Scientist: One phenylalanine on a strand of the target, a DUF4843 domain-containing protein from Bacteroidia, sits among side chains from the first helix and two strands of a 64-residue minibinder.

The target is: MKTSKYIFLFLLISVLCSCGKDEFKPYDQAFIHIMKDEISTTTVSSKANYVAEYKIFLSSKPLTEKLTVTYSISTGEGLQQGVDYELVNTSGELTFLPGIYDMPVRIRWKSHVLDPQKDNSLTIRIESNSLGLTMGLPGKNENQREFTITKIN

The starting binder is: MDEIKKKALEYAEKYKKENPDVDIDIESLKKDLDNTPIYTDGDLYIISFKLKDGSYLNAYLDED

The two are predicted to dock like this:
Amino acid sequence: MKTSKYIFLFLLISVLCSCGKDEFKPYDQAFIHIMKDEISTTTVSSKANYVAEYKIFLSSKPLTEKLTVTYSISTGEGLQQGVDYELVNTSGELTFLPGIYDMPVRIRWKSHVLDPQKDNSLTIRIESNSLGLTMGLPGKNENQREFTITKIN
Amino acid sequence: MDEIKKKALEYAEKYKKENPDVDIDIESLKKDLDNTPIYTDGDLYIISFKLKDGSYLNAYLDED
Repeated sequence: MKTSKYIFLFLLISVLCSCGKDEFKPYDQAFIHIMKDEISTTTVSSKANYVAEYKIFLSSKPLTEKLTVTYSISTGEGLQQGVDYELVNTSGELTFLPGIYDMPVRIRWKSHVLDPQKDNSLTIRIESNSLGLTMGLPGKNENQREFTITKIN
Repeated sequence: MDEIKKKALEYAEKYKKENPDVDIDIESLKKDLDNTPIYTDGDLYIISFKLKDGSYLNAYLDED
């Protein structure tokens, strides 16, 4: 009686599947994300009059060349540049030299009483990068590709 | 979530053994485990271990 190839192959497949399913594996992809305390939102007082920093992070092995990241700023209709905020960096660009794993987006908040019926939010979005790295967390949802600050009275 | 972090630490120990030229302090990672981010998207877990040089060791677990 001949021993079936399917018996041997089936046992080999079972061993391989078992070895790989219950453990972490290397994720060689880097990602660029923006968050505070693992969340994508925060608030700021309408009385604020200071420069705030919102960090973009690089989760990677050591780079061998600089990384250029571009971001955009958008607001709801309740906020106006020159009245509610100013941009410290007007280029929308950050440079991560090798050995740097976070860089700040700086917003100068200005004191101004808000209309609470309007959208009083400012959103920072990671738009592009020079090395083709993943923007936002790994996965389908691109969580932490954007960060939203809401001004409140 | 304790179980996911235990598996992540096991990975870091395995990685250190397999990559002796990477300076990984397992006791430091163990002490920081509560503050080490684990990201999720559906059944996918991503862990991002911060190393002594400021860089990150990324790993994933696809739990189903």

How do they meet?

Colleague: That is target Phe24. Beside it, the binder's third strand pairs with the target backbone, while its first strand reaches target Phe31 and the loop beginning at Leu137. All structures and binding outcomes here are computational estimates, and none has been measured. Each variant is compared with the parent sequence, the best design so far.

Scientist: What does Tyr60→Glu do in the binder's third strand?

Colleague: It scores level with the parent sequence and is not kept. Glutamate retains the backbone hydrogen bond to target Lys25 and adds a salt bridge to it, but loses tyrosine's contact with target Pro26. Those changes may cancel.

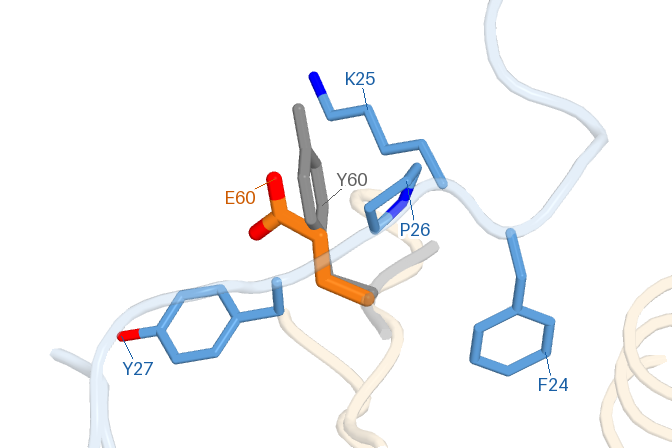
Tyr60→Glu, with the old side chain gray, the new one orange, and target Phe24, Lys25, Pro26 and Tyr27 blue. Each close-up shows one of several predicted models, with close polar atoms joined by dashes; the text counts only contacts that most of the models share.

Scientist: And Lys14→Arg, in the first helix?

Colleague: The calculation has no real preference, so the parent sequence stays. Lysine has no lasting partner on the target, whereas arginine forms a salt bridge with target Glu23 and a hydrogen bond to the backbone of target Phe24, to no evident benefit.

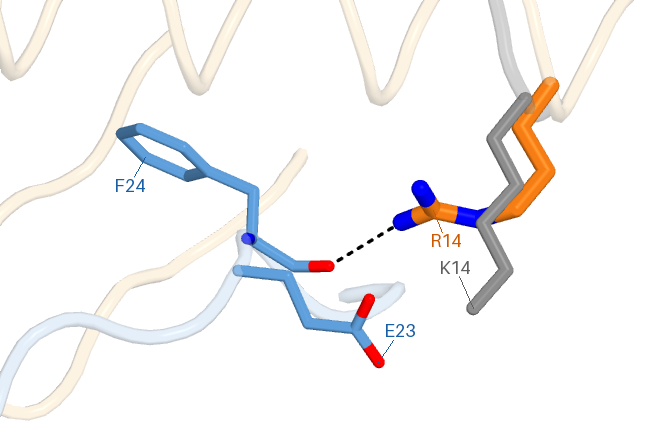
Lys14→Arg beside target Glu23 and Phe24.

Scientist: What about Asn58→Arg, in the third strand?

Colleague: It scores far below the parent sequence. Asparagine lies against target Tyr27 and hydrogen-bonds to target Gln29 and Ser59. The variant has no reliably predicted arrangement, so I can only infer that arginine is too long for this polar niche.

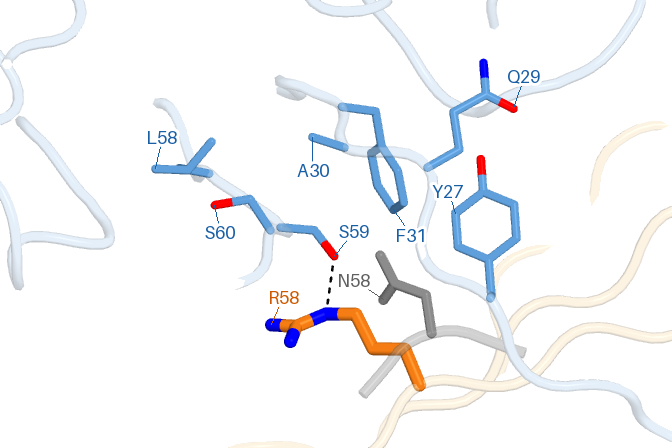
Asn58→Arg among target residues including Tyr27, Gln29, Phe31 and Ser59.

Scientist: And Ser55→Ile, on the same strand?

Colleague: The calculation strongly disfavors it. Serine nestles against target Lys61, Pro62 and Tyr101, and with isoleucine the binder cannot be placed with confidence. A side chain that branches so near the backbone may fit poorly here.

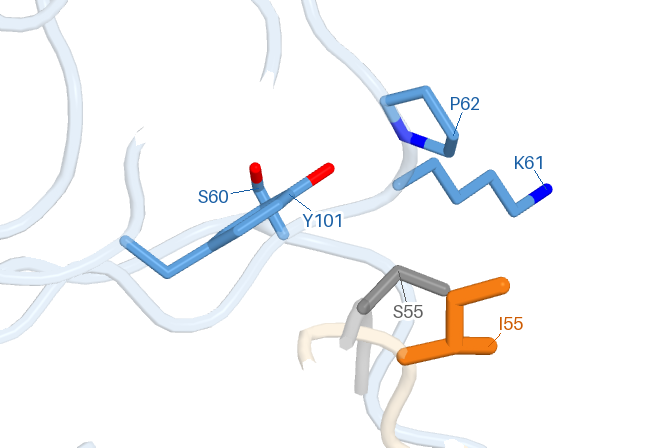
Ser55→Ile near target Ser60, Lys61, Pro62 and Tyr101.

Scientist: How does Lys14→Arg/Tyr39→Leu/Ile46→Leu fare?

Colleague: It outperforms the parent sequence in silico, and all three edits carry forward. Arg14 again pairs with target Glu23. In the first strand, Leu39 keeps tyrosine's contact with target Leu137 but trades target Phe31 for Glu38. In the second, Leu46 keeps target Pro138 and shifts from target Tyr27 to Phe31. Since Arg14 alone is neutral, the leucines may suit this hydrophobic patch better, though neither is isolated.

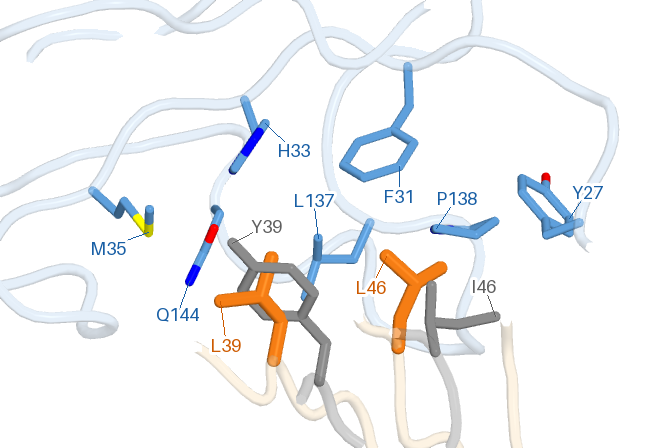
Tyr39→Leu/Ile46→Leu with target residues including Tyr27, Phe31, Leu137 and Pro138.

Scientist: What of Glu63→Asn, in the binder's tail?

Colleague: It scores about the same and is left out. Neither side chain holds a contact with the target, which probably explains the indifference. Elsewhere, binder Arg14 loses its salt bridge at no apparent cost.

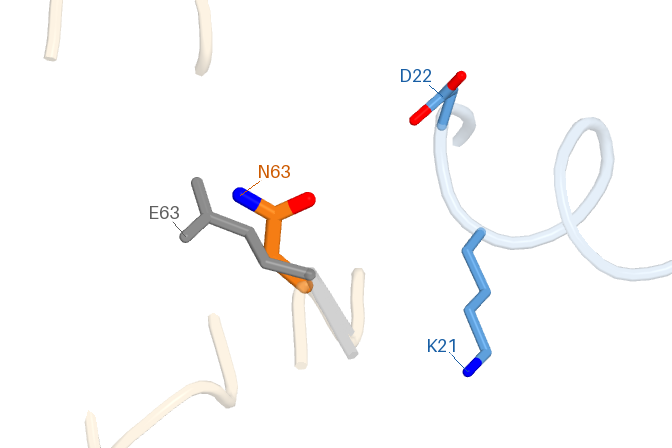
Glu63→Asn with target Lys21 and Asp22.

Scientist: And Thr40→Phe/Leu46→Val/Ser55→Tyr, one edit in each of those three strands?

Colleague: That variant underperforms in silico. Each position keeps its target partners: Asn143 through the backbone of Phe40, Phe31 and Pro138 for Val46, and Lys61, Pro62 and Tyr101 for Tyr55. Binder Asp41 loses a hydrogen bond to target Asn141, but other bonds appear. The contacts give no clear cause, and no single edit can be blamed.

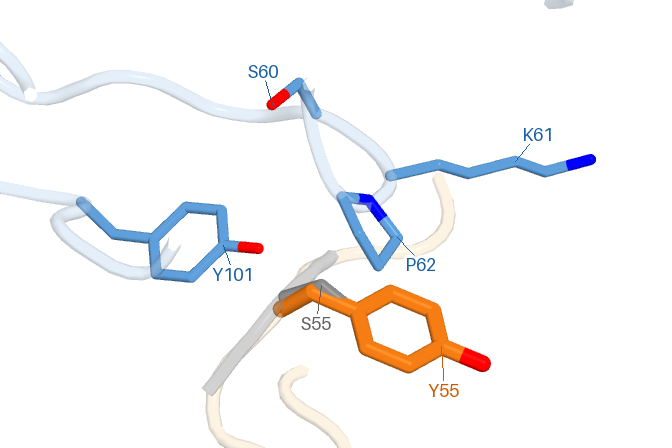
Ser55→Tyr beside target Ser60, Lys61, Pro62 and Tyr101.

Scientist: What happens with Asn58→Pro?

Colleague: It scores below the parent sequence. Proline preserves the backbone bond with target Tyr27 and the packing against target Tyr27 and Phe31, but asparagine's hydrogen bonds to target Gln29 and Ser59 disappear. Together with the arginine result, this suggests the position needs a side chain both compact and polar.

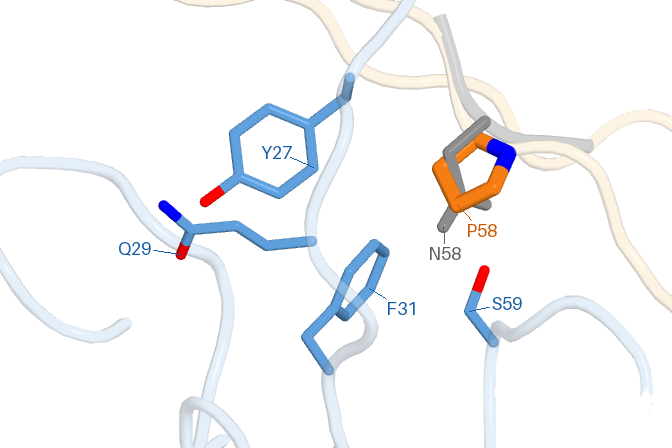
Asn58→Pro with target Tyr27, Gln29, Phe31 and Ser59.

Scientist: And Asp41→Val, in the first strand?

Colleague: It underperforms by a wide margin in silico. Aspartate hydrogen-bonds to the target loop's backbone at Gly139, Asn141, Glu142 and Asn143, while valine only grazes target Pro138 and Gly139. A carboxylate can gather backbone amide groups around itself and a hydrocarbon cannot, so the edit likely removes an anchor.

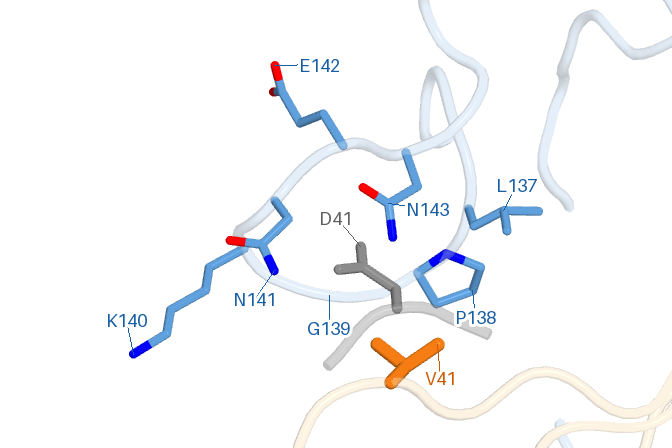
Asp41→Val at the target loop from Leu137 to Asn143.

Scientist: How about Pro37→Val, in the loop before that strand?

Colleague: The calculation disfavors it. Proline rests on target Glu38, whereas valine merely brushes that residue and target Met35. Binder Ser48 and Asn58 also lose hydrogen bonds to target Ser59. Proline's rigidity may help position the sheet.

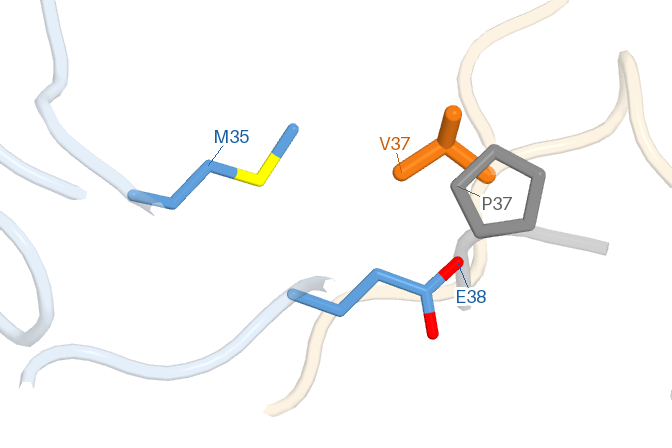
Pro37→Val near target Met35 and Glu38.

Scientist: What does Tyr11→Phe do in the first helix?

Colleague: It scores above the parent sequence and replaces it. Both rings lie against target Phe24, Lys25 and Pro26, and binder Tyr15 now reaches target Pro26 too. The old hydroxyl makes no hydrogen bond to the target, so removing it may spare the cost of partly burying a polar group.

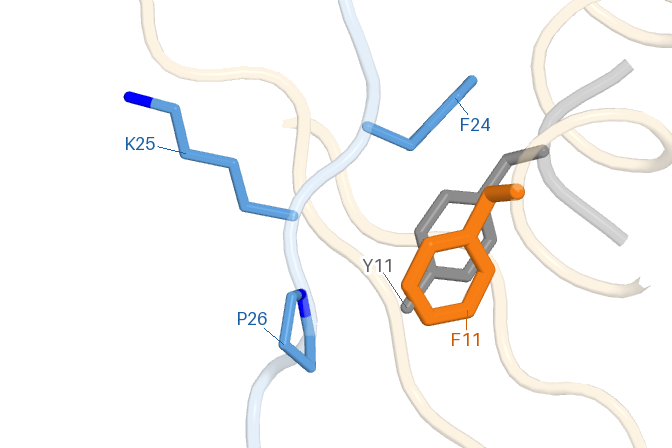
Tyr11→Phe beside target Phe24, Lys25 and Pro26.

Scientist: And Tyr60→Glu on this parent sequence?

Colleague: Here it is favored by the calculation and carries forward. Glutamate keeps the backbone bond to target Lys25 and the packing against target Lys25 and Tyr27, giving up Pro26. No salt bridge appears this time, so the contacts don't explain the gain. Perhaps tyrosine is more dispensable than in the starting binder now that binder Tyr15 also covers target Pro26.

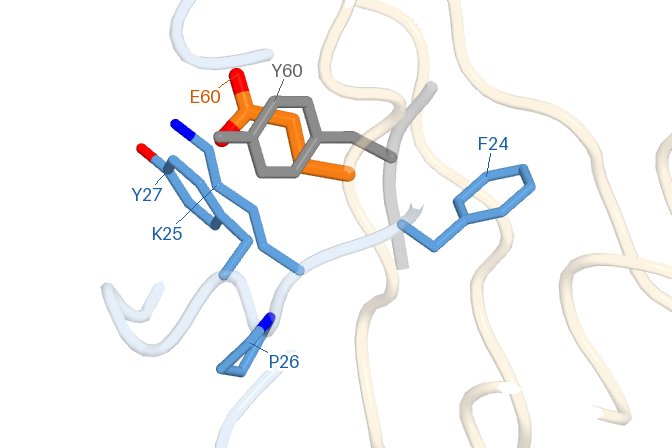
Tyr60→Glu with target Phe24, Lys25, Pro26 and Tyr27.

Scientist: What about Leu39→Gly, in the first strand?

Colleague: This variant scores far below the parent sequence. Leucine by now spans target Phe31, His33, Met35 and Leu137, while glycine scarcely reaches even Leu137. The edit probably uncovers a largely hydrophobic patch, and glycine's flexibility may also loosen the strand.

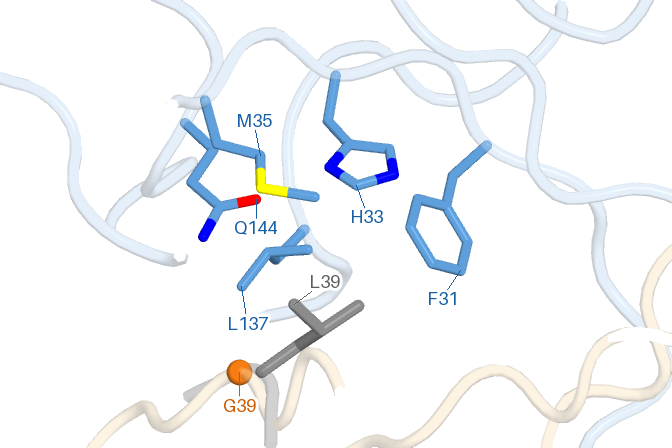
Leu39→Gly with target Phe31, His33, Met35, Leu137 and Gln144.

Scientist: And next to it, Ile38→Val?

Colleague: The two are roughly tied in silico, so isoleucine stays. Either residue hydrogen-bonds to target Glu38 through its own backbone, which presumably makes the lost methyl group unimportant.

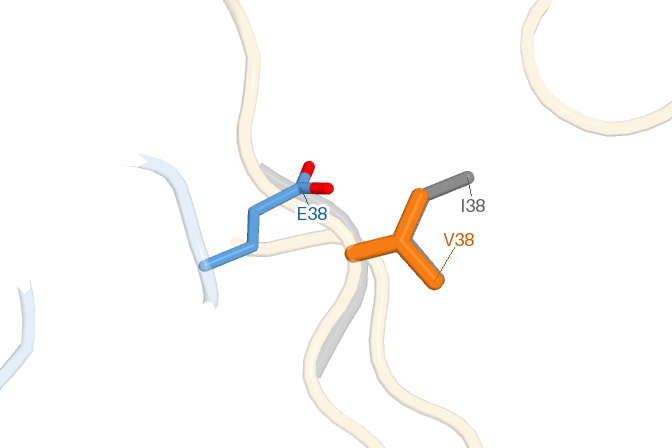
Ile38→Val beside target Glu38.

Scientist: How does Lys50→Tyr fare in the second strand?

Colleague: It is disfavored by the calculation. Lysine makes a glancing contact with target Asp102, and tyrosine finds no consistent partner. A lost charge attraction could contribute, but so faint a contact is thin evidence.

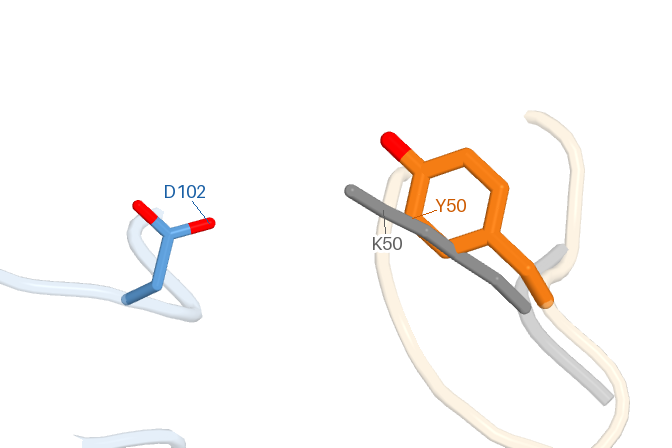
Lys50→Tyr with target Asp102.

Scientist: And Leu46→Gln, on that strand too?

Colleague: It underperforms heavily in silico. Leucine sits against the rings of target Tyr27 and Phe31, and glutamine leaves both for target Pro138. Binder Leu39 also loses target Phe31 and His33. A polar amide seems to disrupt this nonpolar cluster.

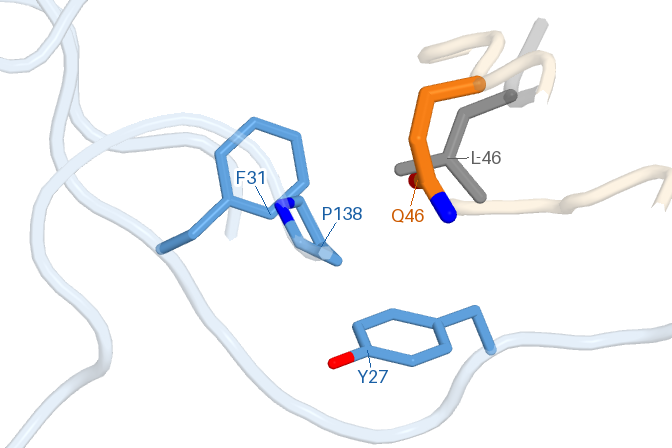
Leu46→Gln among target Tyr27, Phe31 and Pro138.

Scientist: What does Glu60→Asp do?

Colleague: It scores on a par with the parent sequence, which stays. The shorter side chain stops packing against target Lys25 but still meets target Tyr27, and the backbone bond to Lys25 survives. That pairing persists with tyrosine, glutamate and aspartate, which may explain the position's tolerance.

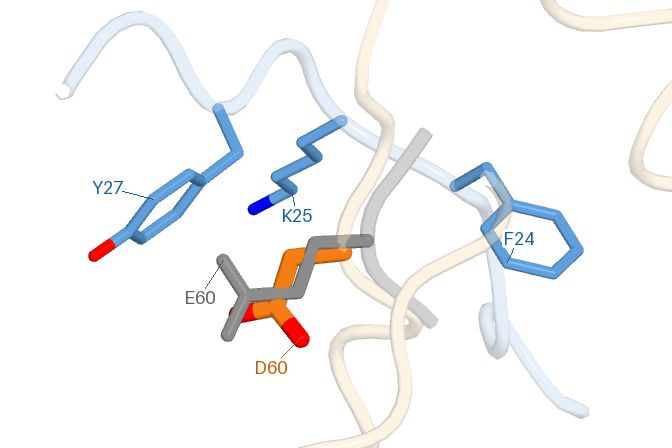
Glu60→Asp beside target Phe24, Lys25 and Tyr27.

Scientist: Which design is best overall?

Colleague: The one carrying Tyr11→Phe/Lys14→Arg/Tyr39→Leu/Ile46→Leu/Tyr60→Glu. It scores far above the starting binder, and its interface is confidently predicted.

Its sequence is: MDEIKKKALEFAERYKKENPDVDIDIESLKKDLDNTPILTDGDLYLISFKLKDGSYLNAELDED

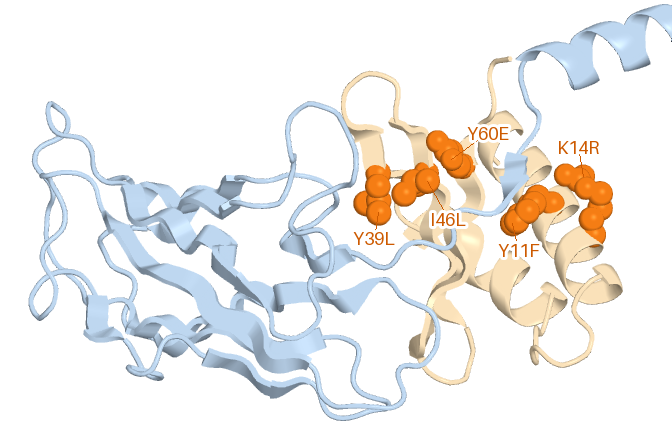
The whole final complex, with the target pale blue, the binder pale orange and the side chains that differ from the start as orange spheres.

Scientist: So what does this target want from a binder?

Colleague: The predictions favor a mostly nonpolar cradle for target Phe24, including binder Ile4, Ala8, Phe11, Ile47, Ala59 and Leu61, with phenylalanine preferred to tyrosine at 11. They favor backbone pairing through binder positions 56, 58 and 60, with a compact hydrogen-bonding asparagine at 58 and, once the other edits are present, either acidic residue at 60. Binder leucines at 39 and 46 suit the patch around target Phe31, and binder Asp41 suits the backbone of the target loop around Asn141.

The predictions also favor keeping binder Pro37, Lys50 and the small Ser55. On the binder, they argue against stripping the side chain at 39, making 46 polar, making 41 hydrophobic, putting isoleucine at 55, or putting arginine or proline at 58.